# An antibody Fv against ribosomal protein L35Ae

A site that mixes aliphatic side chains with glutamate, arginine and glycine poses a problem of balance: a binder must cover the apolar patches while accommodating the charges and backbone beside them. Such a site lay on the strands and loops of 50S ribosomal protein L35Ae from an unclassified Candidatus Bathyarchaeota archaeon, whose sequence here may represent a single domain. Nothing was measured experimentally; all structures and binding effects were computed predictions.

Target: MEAVFIGYRRGPKTQNPREVLIRVRGNPGALIGRKVYWVDPKGRRSVGVIVAKHGCGDVWRARFKRPPPPQLIGSMLQIA

Starting Fv: VH: QVQLVQSGAEVKKPGSSVKVSCKVSGGSFTYDFYNWVRQAPGQGLEWMGRILPLFGVTNYAQKFQGRVTITADESTSTAYMELSSLRSEDTAVYYCARELFLGILDIWGQGTMVTVSS VL: DIQMTQSPSSLSASVGDRVTITCQASQDLKKYLNWYQHKPGKAPNLLISDASNLQTGVPSRFSGSGSGTHFTFTISSLQPEDIATYYCQHGLGGKVFTFGQGTKLEIK

Modelled complex:
């Protein structure tokens, strides 16, 4: 299952750098708790968890200890 | 459903600039990428670039780097493409398209004819 | 940059014929290749995403297959309304996208 990394979540005053916004192909009904990951240039996986739906559309929030860098905005992430 | 409505045809002189608009209705504007694609007469489709309105993140085809500027106005749900230093070779129909997923362009505007002539 | 080459560049066929168009890429695209139909006077229309996924409302006579560097687009039984130019387009990398040069399809 595929997602697109679209940016970082913003709070009322600051960005939350450990939560990212993803768009998920289709309209899956239940994604909270699913794992999502990206791979760095050294081939290491960084794993996050989908924690909530973001707004009314098909945008979701995922929390990472090591989020994808800004250069990966618009790139694919994998949902396990 | 989502619709993309573009600004009307334009006639421009060489060396000038053109700014084409693409108004999005019926969906979420902020979280989708919007792409610009053109077709010159007798030619194929040519990808120019895209924008994500959320942070104004843009990517441009190398051919247009330095001449194209893609912007978005969240308050009006409108994307813009500006092409500067126009030449006759820039005569084309310019399309905006919504990116569903990683280059998948599922919804298109009606196109805007731009004619560059002296 | 990824180069995309369609074959043939143009094609004439009769109503009812099976039509096949190929797309070759200079790099491994995995499955991330899309097919569009572009009729004169209209906007391009997405037919197939990710090599083989038929879009909603697209007739079942259209199909796609392939992965890696070689992809095939097929119309199983050509109809008069299928006169158009067809384009492949890659989505690999997620930031820069390239169209093939197009295949113009005409009815004999």
């Amino acid at each position: 299952m595929e997602a697109v990394f679209i940016g970082y979540r913003r709070g009322p005053k600051t960005q939350n750098p450990r939560e990212v916004l993803i768009r998920v192909r289709g309209n899956p009904g239940a994604l909270i708790g699913r794992k999502v990951y990206w791979v760095d240039p050294k081939g290491r996986r960084s794993v996050g968890v989908i924690v909530a739906k973001h707004g009314c559309g098909d945008v979701w929030r995922a929390r990472f200890k090591r989020p994808p860098p800004p250069q990966l905005i618009g790139s694919m992430l994998q949902i396990a | 459903q989502v619709q993309l409505v573009q600004s009307g045809a334009e006639v421009k002189k060489p060396g000038s600039s053109v700014k084409v608009s693409c108004k999005v209705s019926g969906g979420s504007f902020t979280y989708d990428f919007y792409n610009w694609v053109r077709q010159a007469p007798g030619q194929g489709l040519e990808w120019m670039g895209r924008i994500l309105p959320l942070f104004g993140v843009t990517n441009y085809a190398q051919k247009f780097q330095g001449r194209v500027t893609i912007t978005a106005d969240e308050s009006t749900s409108t994307a813009y493409m500006e092409l500067s230093s126009l030449r006759s070779e820039d005569t084309a129909v310019y399309y905006c398209a919504r990116e569903l997923f990683l280059g998948i362009l599922d919804i298109w505007g009606q196109g805007t004819m731009v004619t560059v002539s002296s | 940059d990824i180069q995309m080459t369609q074959s043939p560049s143009s094609l004439s066929a009769s109503v009812g014929d099976r039509v096949t168009i190929t797309c070759q890429a200079s790099q491994d695209l995995k499955k991330y290749l899309n097919w569009y139909q572009h009729k004169p006077g209209k906007a391009p229309n997405l037919l197939i995403s990710d090599a083989s996924n038929l879009q909603t409302g697209v007739p079942s006579r259209f199909s796609g297959s392939g992965s890696g560097t070689h992809f095939t687009f097929t119309i199983s039984s050509l109809q008069p309304e299928d006169i158009a130019t067809y384009y492949c387009q890659h989505g690999l990398g997620g930031k820069v996208f390239t169209f093939g040069q197009g295949t113009k399809l005409e009815i004999k």

Numbering runs sequentially along each chain. Antibody residues are marked VH or VL, and unmarked residues belong to the target. Each variant was made from the running best, initially the starting Fv, and compared with it.

1. Methionine in place of VH Phe101, in CDR-H3, gave a poorer predicted binder. The phenyl ring had lain against Glu2, Ala3, Val4, Val24 and Arg25, and a flexible thioether probably covered that broad patch less well. The variant could not be placed reliably on the target.

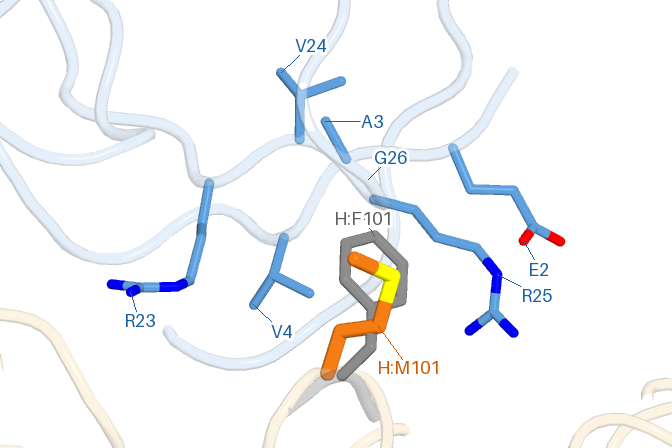
Methionine in place of VH Phe101, overlaid on the earlier pose near Glu2, Val4 and Arg25, with the old side chain gray, the new orange and the target blue. Only one of the repeated predictions is pictured each time, with dashes for its possible hydrogen bonds; the description keeps to bonds found in a majority of the models.

2. Tyrosine in place of VH Phe55, threonine in place of VH Phe101 and threonine in place of VL Asn53 lowered predicted affinity. VH Phe55, in CDR-H2, had rested on Gly7 and Arg10, while VL Asn53 only grazed Arg25. Losing the CDR-H3 ring was a plausible cause, but the binding mode was uncertain.

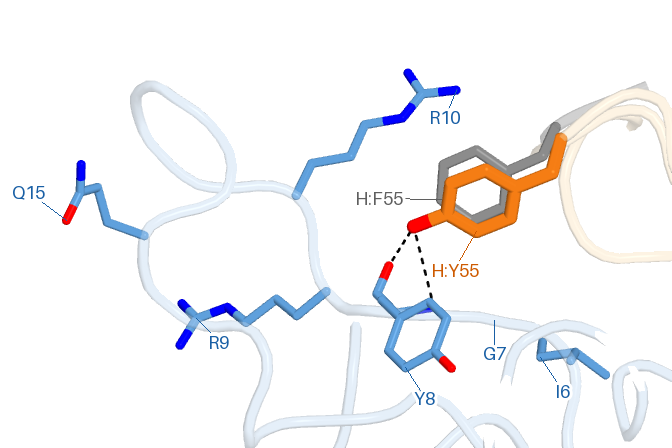
Tyrosine in place of VH Phe55, near Gly7 and Arg10.

3. Tryptophan in place of VH Asp32, phenylalanine in place of VH Arg50 and histidine in place of VL Tyr32 were predicted to be deleterious. The aspartate had paired with Arg23, the arginine had brushed Gly74, and the tyrosine had hydrogen-bonded to Glu2 and lain against Met76. No dependable complex emerged to distinguish their effects.

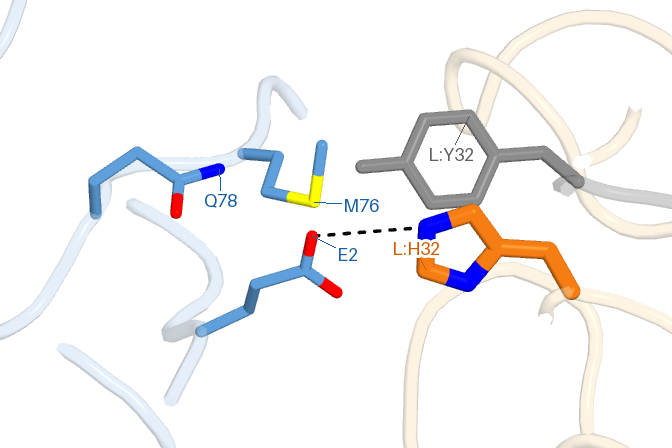
Histidine in place of VL Tyr32, near Glu2 and Met76.

4. With valine in place of VH Tyr31, in CDR-H1, predicted affinity fell. Tyrosine had packed against Ile6, Leu21, His54 and Val59, hydrogen-bonding to His54 and, through its backbone, to Arg23. Valine presumably lacked the reach and polar tip for this role, although its own contacts remained unresolved.

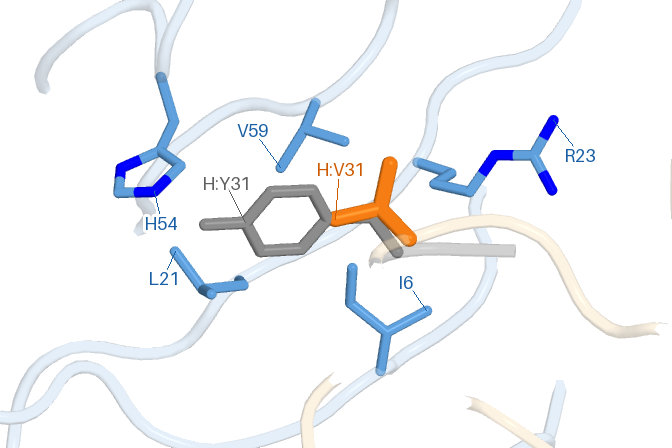
Valine in place of VH Tyr31, near Ile6, Leu21, His54 and Val59.

5. Asparagine in place of VH Arg50, valine in place of VH Leu52 and tyrosine in place of VH Arg98 were inferior by the score. Only the leucine had made substantial contact, with Ile6. Shortening it may have loosened that packing, but the modelled arrangement was too doubtful to tell.

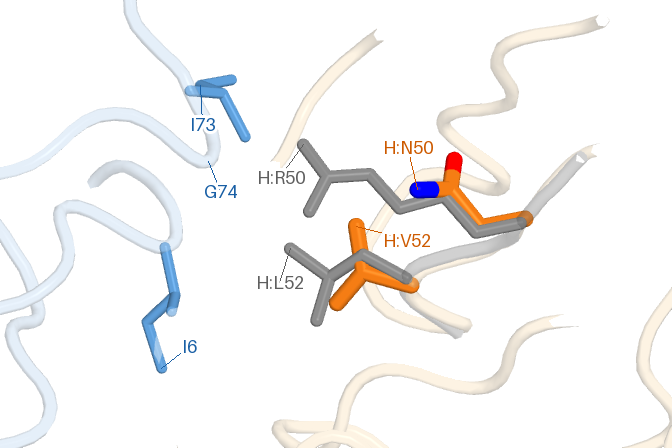
Valine in place of VH Leu52 and asparagine in place of VH Arg50, overlaid on the earlier pose near Ile6 and Gly74.

6. Glycine in place of VH Tyr31, leucine in place of VH Phe55 and alanine in place of VH Leu100 were predicted to be harmful. VH Leu100 had scarcely met Arg23, so deleting the well-connected tyrosine side chain seemed the likelier cost. The variant had no trustworthy orientation on the target.

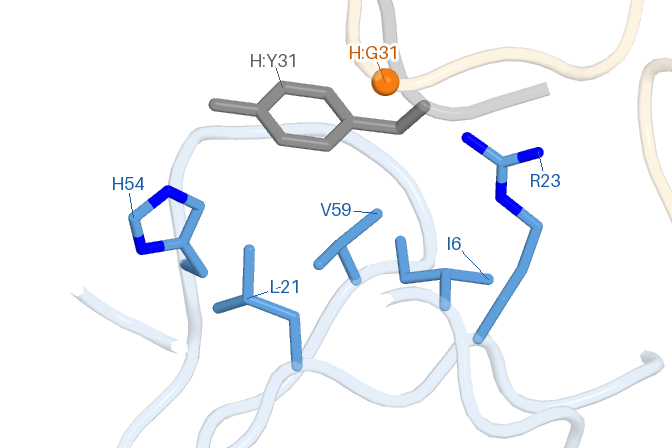
Glycine in place of VH Tyr31, near Ile6, Leu21 and His54.

7. Glutamine in place of VH Phe55 gave a far better predicted binder, which became the running best. The new side chain kept Gly7 but exchanged Arg10 for Ile73. Elsewhere, VL Tyr32 gained packing on Glu2, and VL Lys31 came near the like charge of Arg25. A flexible amide may have suited this partly polar edge better than a phenyl ring, though the contacts did not explain so large a gain.

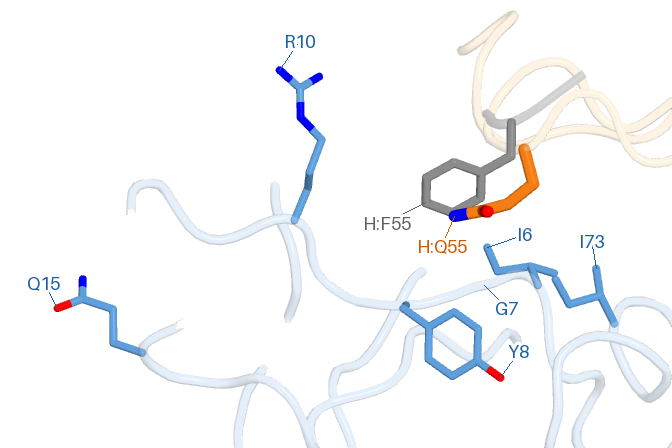
Glutamine in place of VH Phe55, near Gly7, Arg10 and Ile73.

8. Predicted affinity fell sharply with aspartate in place of VH Tyr31, methionine in place of VH Gln55 and valine in place of VH Leu100. Methionine preserved the contacts with Gly7 and Ile73, and valine merely brushed Arg23. Aspartate retained only the backbone bond to Arg23, suggesting that a short carboxylate served the largely apolar patch badly.

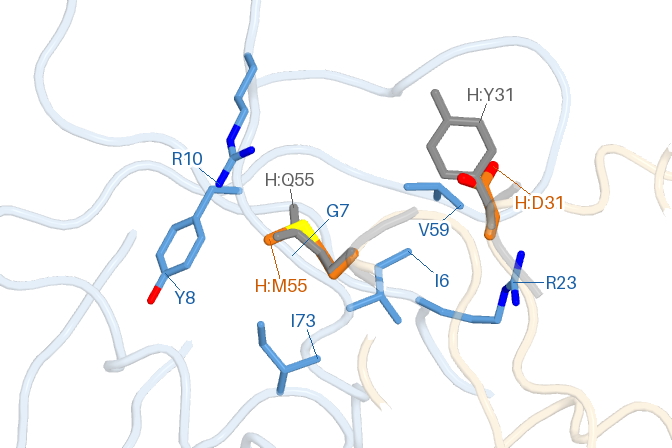
Aspartate in place of VH Tyr31 and methionine in place of VH Gln55, near Ile6, Gly7, Arg23 and Ile73.

9. Valine in place of VH Tyr31, leucine in place of VH Phe101 and asparagine in place of VL Asp50 made a poorer predicted binder. Valine lost Leu21 and His54, leucine reached only Val4, and the neutral amide gave up the salt bridge to Arg25. New packing by VH Leu100 on Arg25 and VH Leu102 on Ser75 apparently did not compensate.

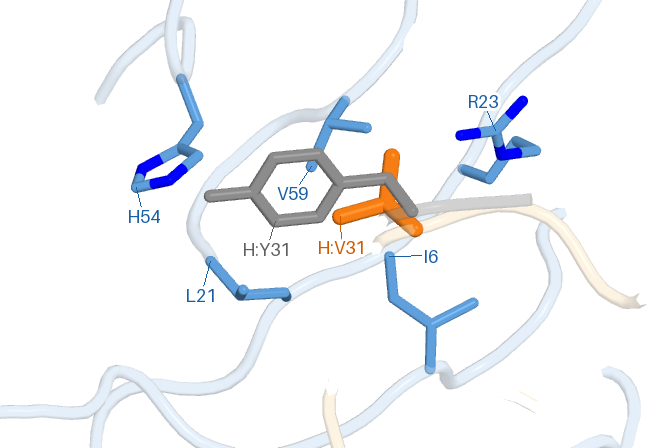
Valine in place of VH Tyr31, near Ile6, Leu21, His54 and Val59.

10. Glutamate in place of VH Tyr31 was predicted to be deleterious. It kept Ile6, Val59 and the backbone bond to Arg23, but lost Leu21 and His54, while VH Phe101 slipped off Val24. Its methylenes seemed to replace only part of the ring's surface.

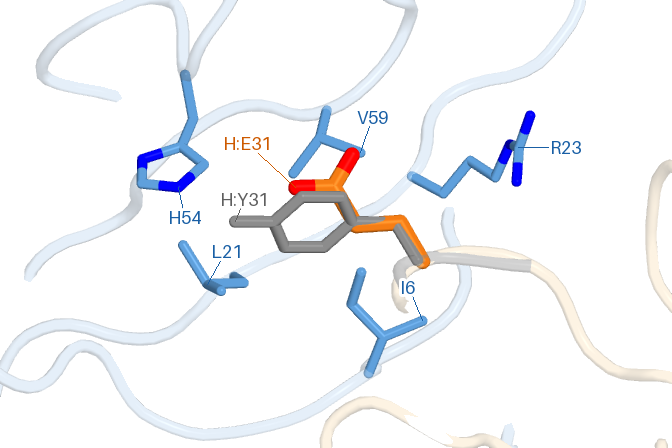
Glutamate in place of VH Tyr31, near Ile6, Arg23 and Val59.

11. Asparagine in place of VL Lys31, tryptophan in place of VL Asp50 and tyrosine in place of VL Lys95 reduced predicted affinity. Asparagine removed a like charge near Arg25, and tyrosine kept the bond to the Gln71 backbone while adding packing on Leu72 and Ser75. Tryptophan, however, traded the Arg25 salt bridge for contact with Glu2, and VH Tyr31 lost Ile6. Those losses may have outweighed the gains.

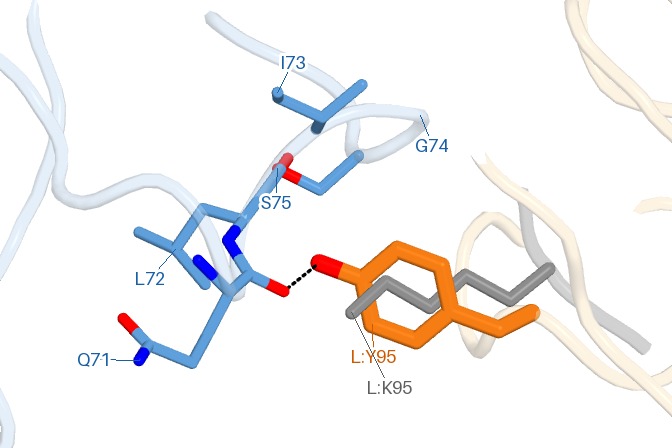
Tyrosine in place of VL Lys95, near Gln71, Leu72 and Ser75.

12. Valine in place of VH Gln55, tyrosine in place of VH Phe101 and tryptophan in place of VH Leu102 produced a far poorer predicted binder. The two CDR-H3 residues had shared Val4, with the leucine also covering Met76. Enlarging both may have crowded this patch, but no credible complex was obtained, and the glutamine had also gone.

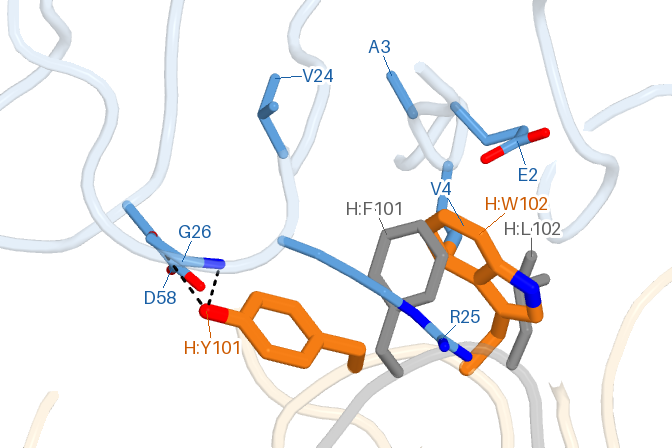
Tyrosine in place of VH Phe101 and tryptophan in place of VH Leu102, near Glu2, Val4 and Arg25.

13. Leucine in place of VL Tyr32, in CDR-L1, was predicted to be harmful. Tyrosine had hydrogen-bonded to Glu2 and packed against Glu2, Arg25 and Met76, whereas leucine only skimmed Arg25. Hydrophobicity alone appeared insufficient where a phenol could serve both a carboxylate and a methionine.

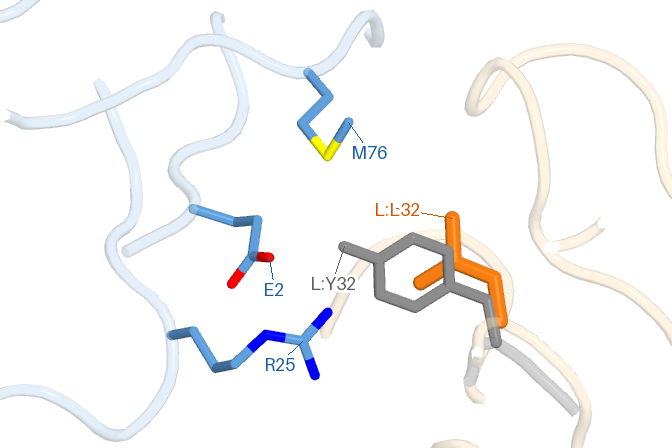
Leucine in place of VL Tyr32, near Glu2, Arg25 and Met76.

14. With phenylalanine in place of VH Tyr31, leucine in place of VH Phe33 and tyrosine in place of VL Lys31, predicted affinity dropped steeply. The swaps removed a hydroxyl suited to His54, a ring lying on Gly74 and a charge near Arg25. The resulting geometry was too uncertain to assign the loss.

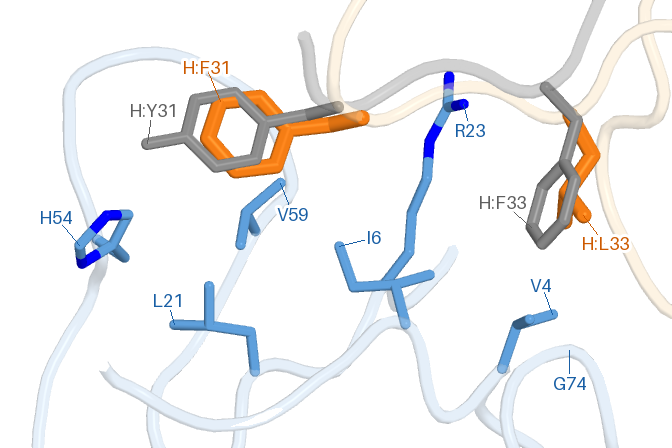
Phenylalanine in place of VH Tyr31 and leucine in place of VH Phe33, near Ile6, His54 and Gly74.

15. Asparagine in place of VL Asp50, threonine in place of VL Gly94 and glycine in place of VL Lys95 were inferior by the score. None of the new residues held a steady contact, so the Arg25 salt bridge and the bond to the Gln71 backbone disappeared. A new bond from VH Gln55 to the Tyr8 backbone seemingly could not offset this.

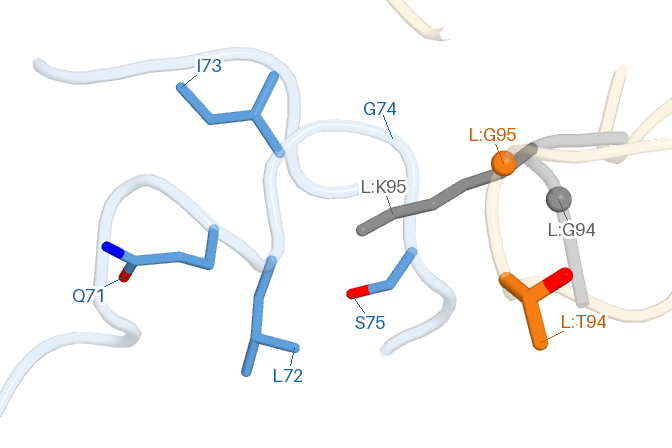
Glycine in place of VL Lys95 and threonine in place of VL Gly94, near Gln71 and Gly74.

16. Asparagine in place of VH Leu102 lowered predicted affinity. Firm packing on Val4 and Met76 gave way to glancing contacts, VH Phe101 lost Val24, and VL Asp50 approached the like charge of Glu2. An amide was probably too polar for this hydrophobic spot.

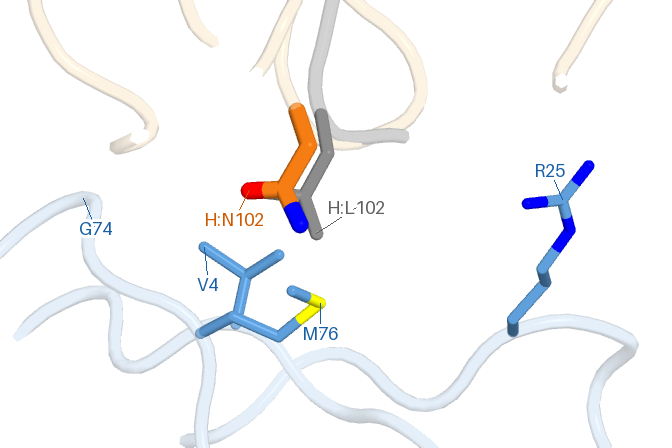
Asparagine in place of VH Leu102, near Val4, Gly74 and Met76.

17. Tryptophan in place of VH Tyr31 yielded a poorer predicted binder. The indole kept all the packing partners and the backbone bond to Arg23, but not the hydrogen bond to His54. Aromatic bulk thus seemed insufficient without a suitably placed hydroxyl.

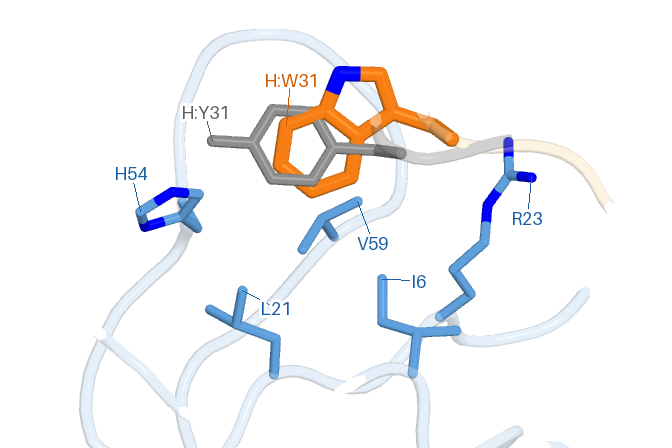
Tryptophan in place of VH Tyr31, near Ile6, Leu21, His54 and Val59.

18. Tyrosine in place of VH Asp32, arginine in place of VH Leu54 and histidine in place of VH Val57 were predicted to be beneficial, and all were carried forward. Tyrosine replaced the Arg23 salt bridge with packing. Where leucine had grazed Ile6 and Leu21, arginine packed on Leu21 and bonded to the Tyr8 backbone. Histidine kept valine's contact with Ile73 and added a bond to its backbone. VH Leu100 gained a backbone bond to Arg23, while VH Tyr31 lost its own and its packing on His54. Combining packing with backbone recognition may have helped, but no swap was tested alone.

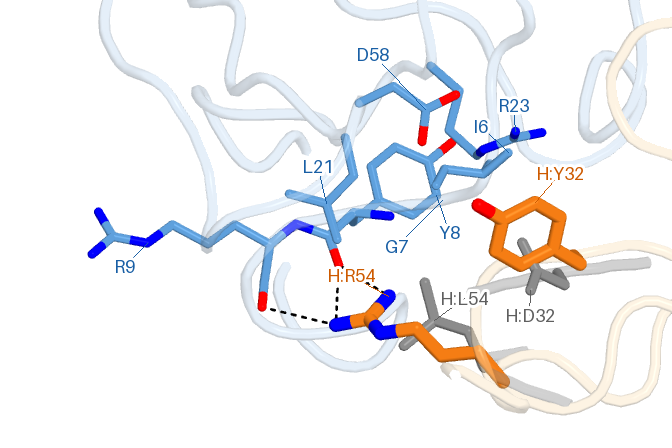
Arginine in place of VH Leu54 and tyrosine in place of VH Asp32, near Tyr8, Leu21 and Arg23.

Variant 18 was the best overall, carrying VH Tyr32, Arg54, Gln55 and His57. It was a far better predicted binder than the starting Fv, with an interface modelled at moderate confidence.

Final Fv: VH: QVQLVQSGAEVKKPGSSVKVSCKVSGGSFTYYFYNWVRQAPGQGLEWMGRILPRQGHTNYAQKFQGRVTITADESTSTAYMELSSLRSEDTAVYYCARELFLGILDIWGQGTMVTVSS VL: DIQMTQSPSSLSASVGDRVTITCQASQDLKKYLNWYQHKPGKAPNLLISDASNLQTGVPSRFSGSGSGTHFTFTISSLQPEDIATYYCQHGLGGKVFTFGQGTKLEIK

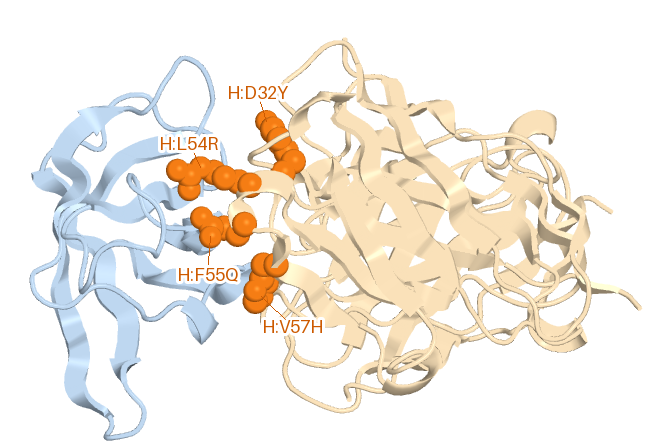
The final complex, with the target pale blue, the binder pale orange and side chains differing from the start as orange spheres.

The predictions favored tyrosine at VH 31, covering Ile6, Leu21 and Val59 while bonding to His54, and at VL 32, bridging Glu2 and Met76. In CDR-H3 they favored phenylalanine at VH 101 across the patch around Val4 and Val24, with leucine at VH 102 against Val4 and Met76. In CDR-H2 they preferred glutamine to phenylalanine at VH 55 and, as a group with VH Tyr32, side chains at VH 54 and 57 that could both pack and bond to the target backbone. Evidence for keeping VH Phe33 on Gly74, VH Leu52 on Ile6, VL Asp50 paired with Arg25 and VL Lys95 at the Gln71 backbone came only from combined swaps. The predictions disfavored smaller, acidic or bulkier replacements for VH Tyr31, loss of the ring at VH 101 or VL 32, and a polar amide at VH 102.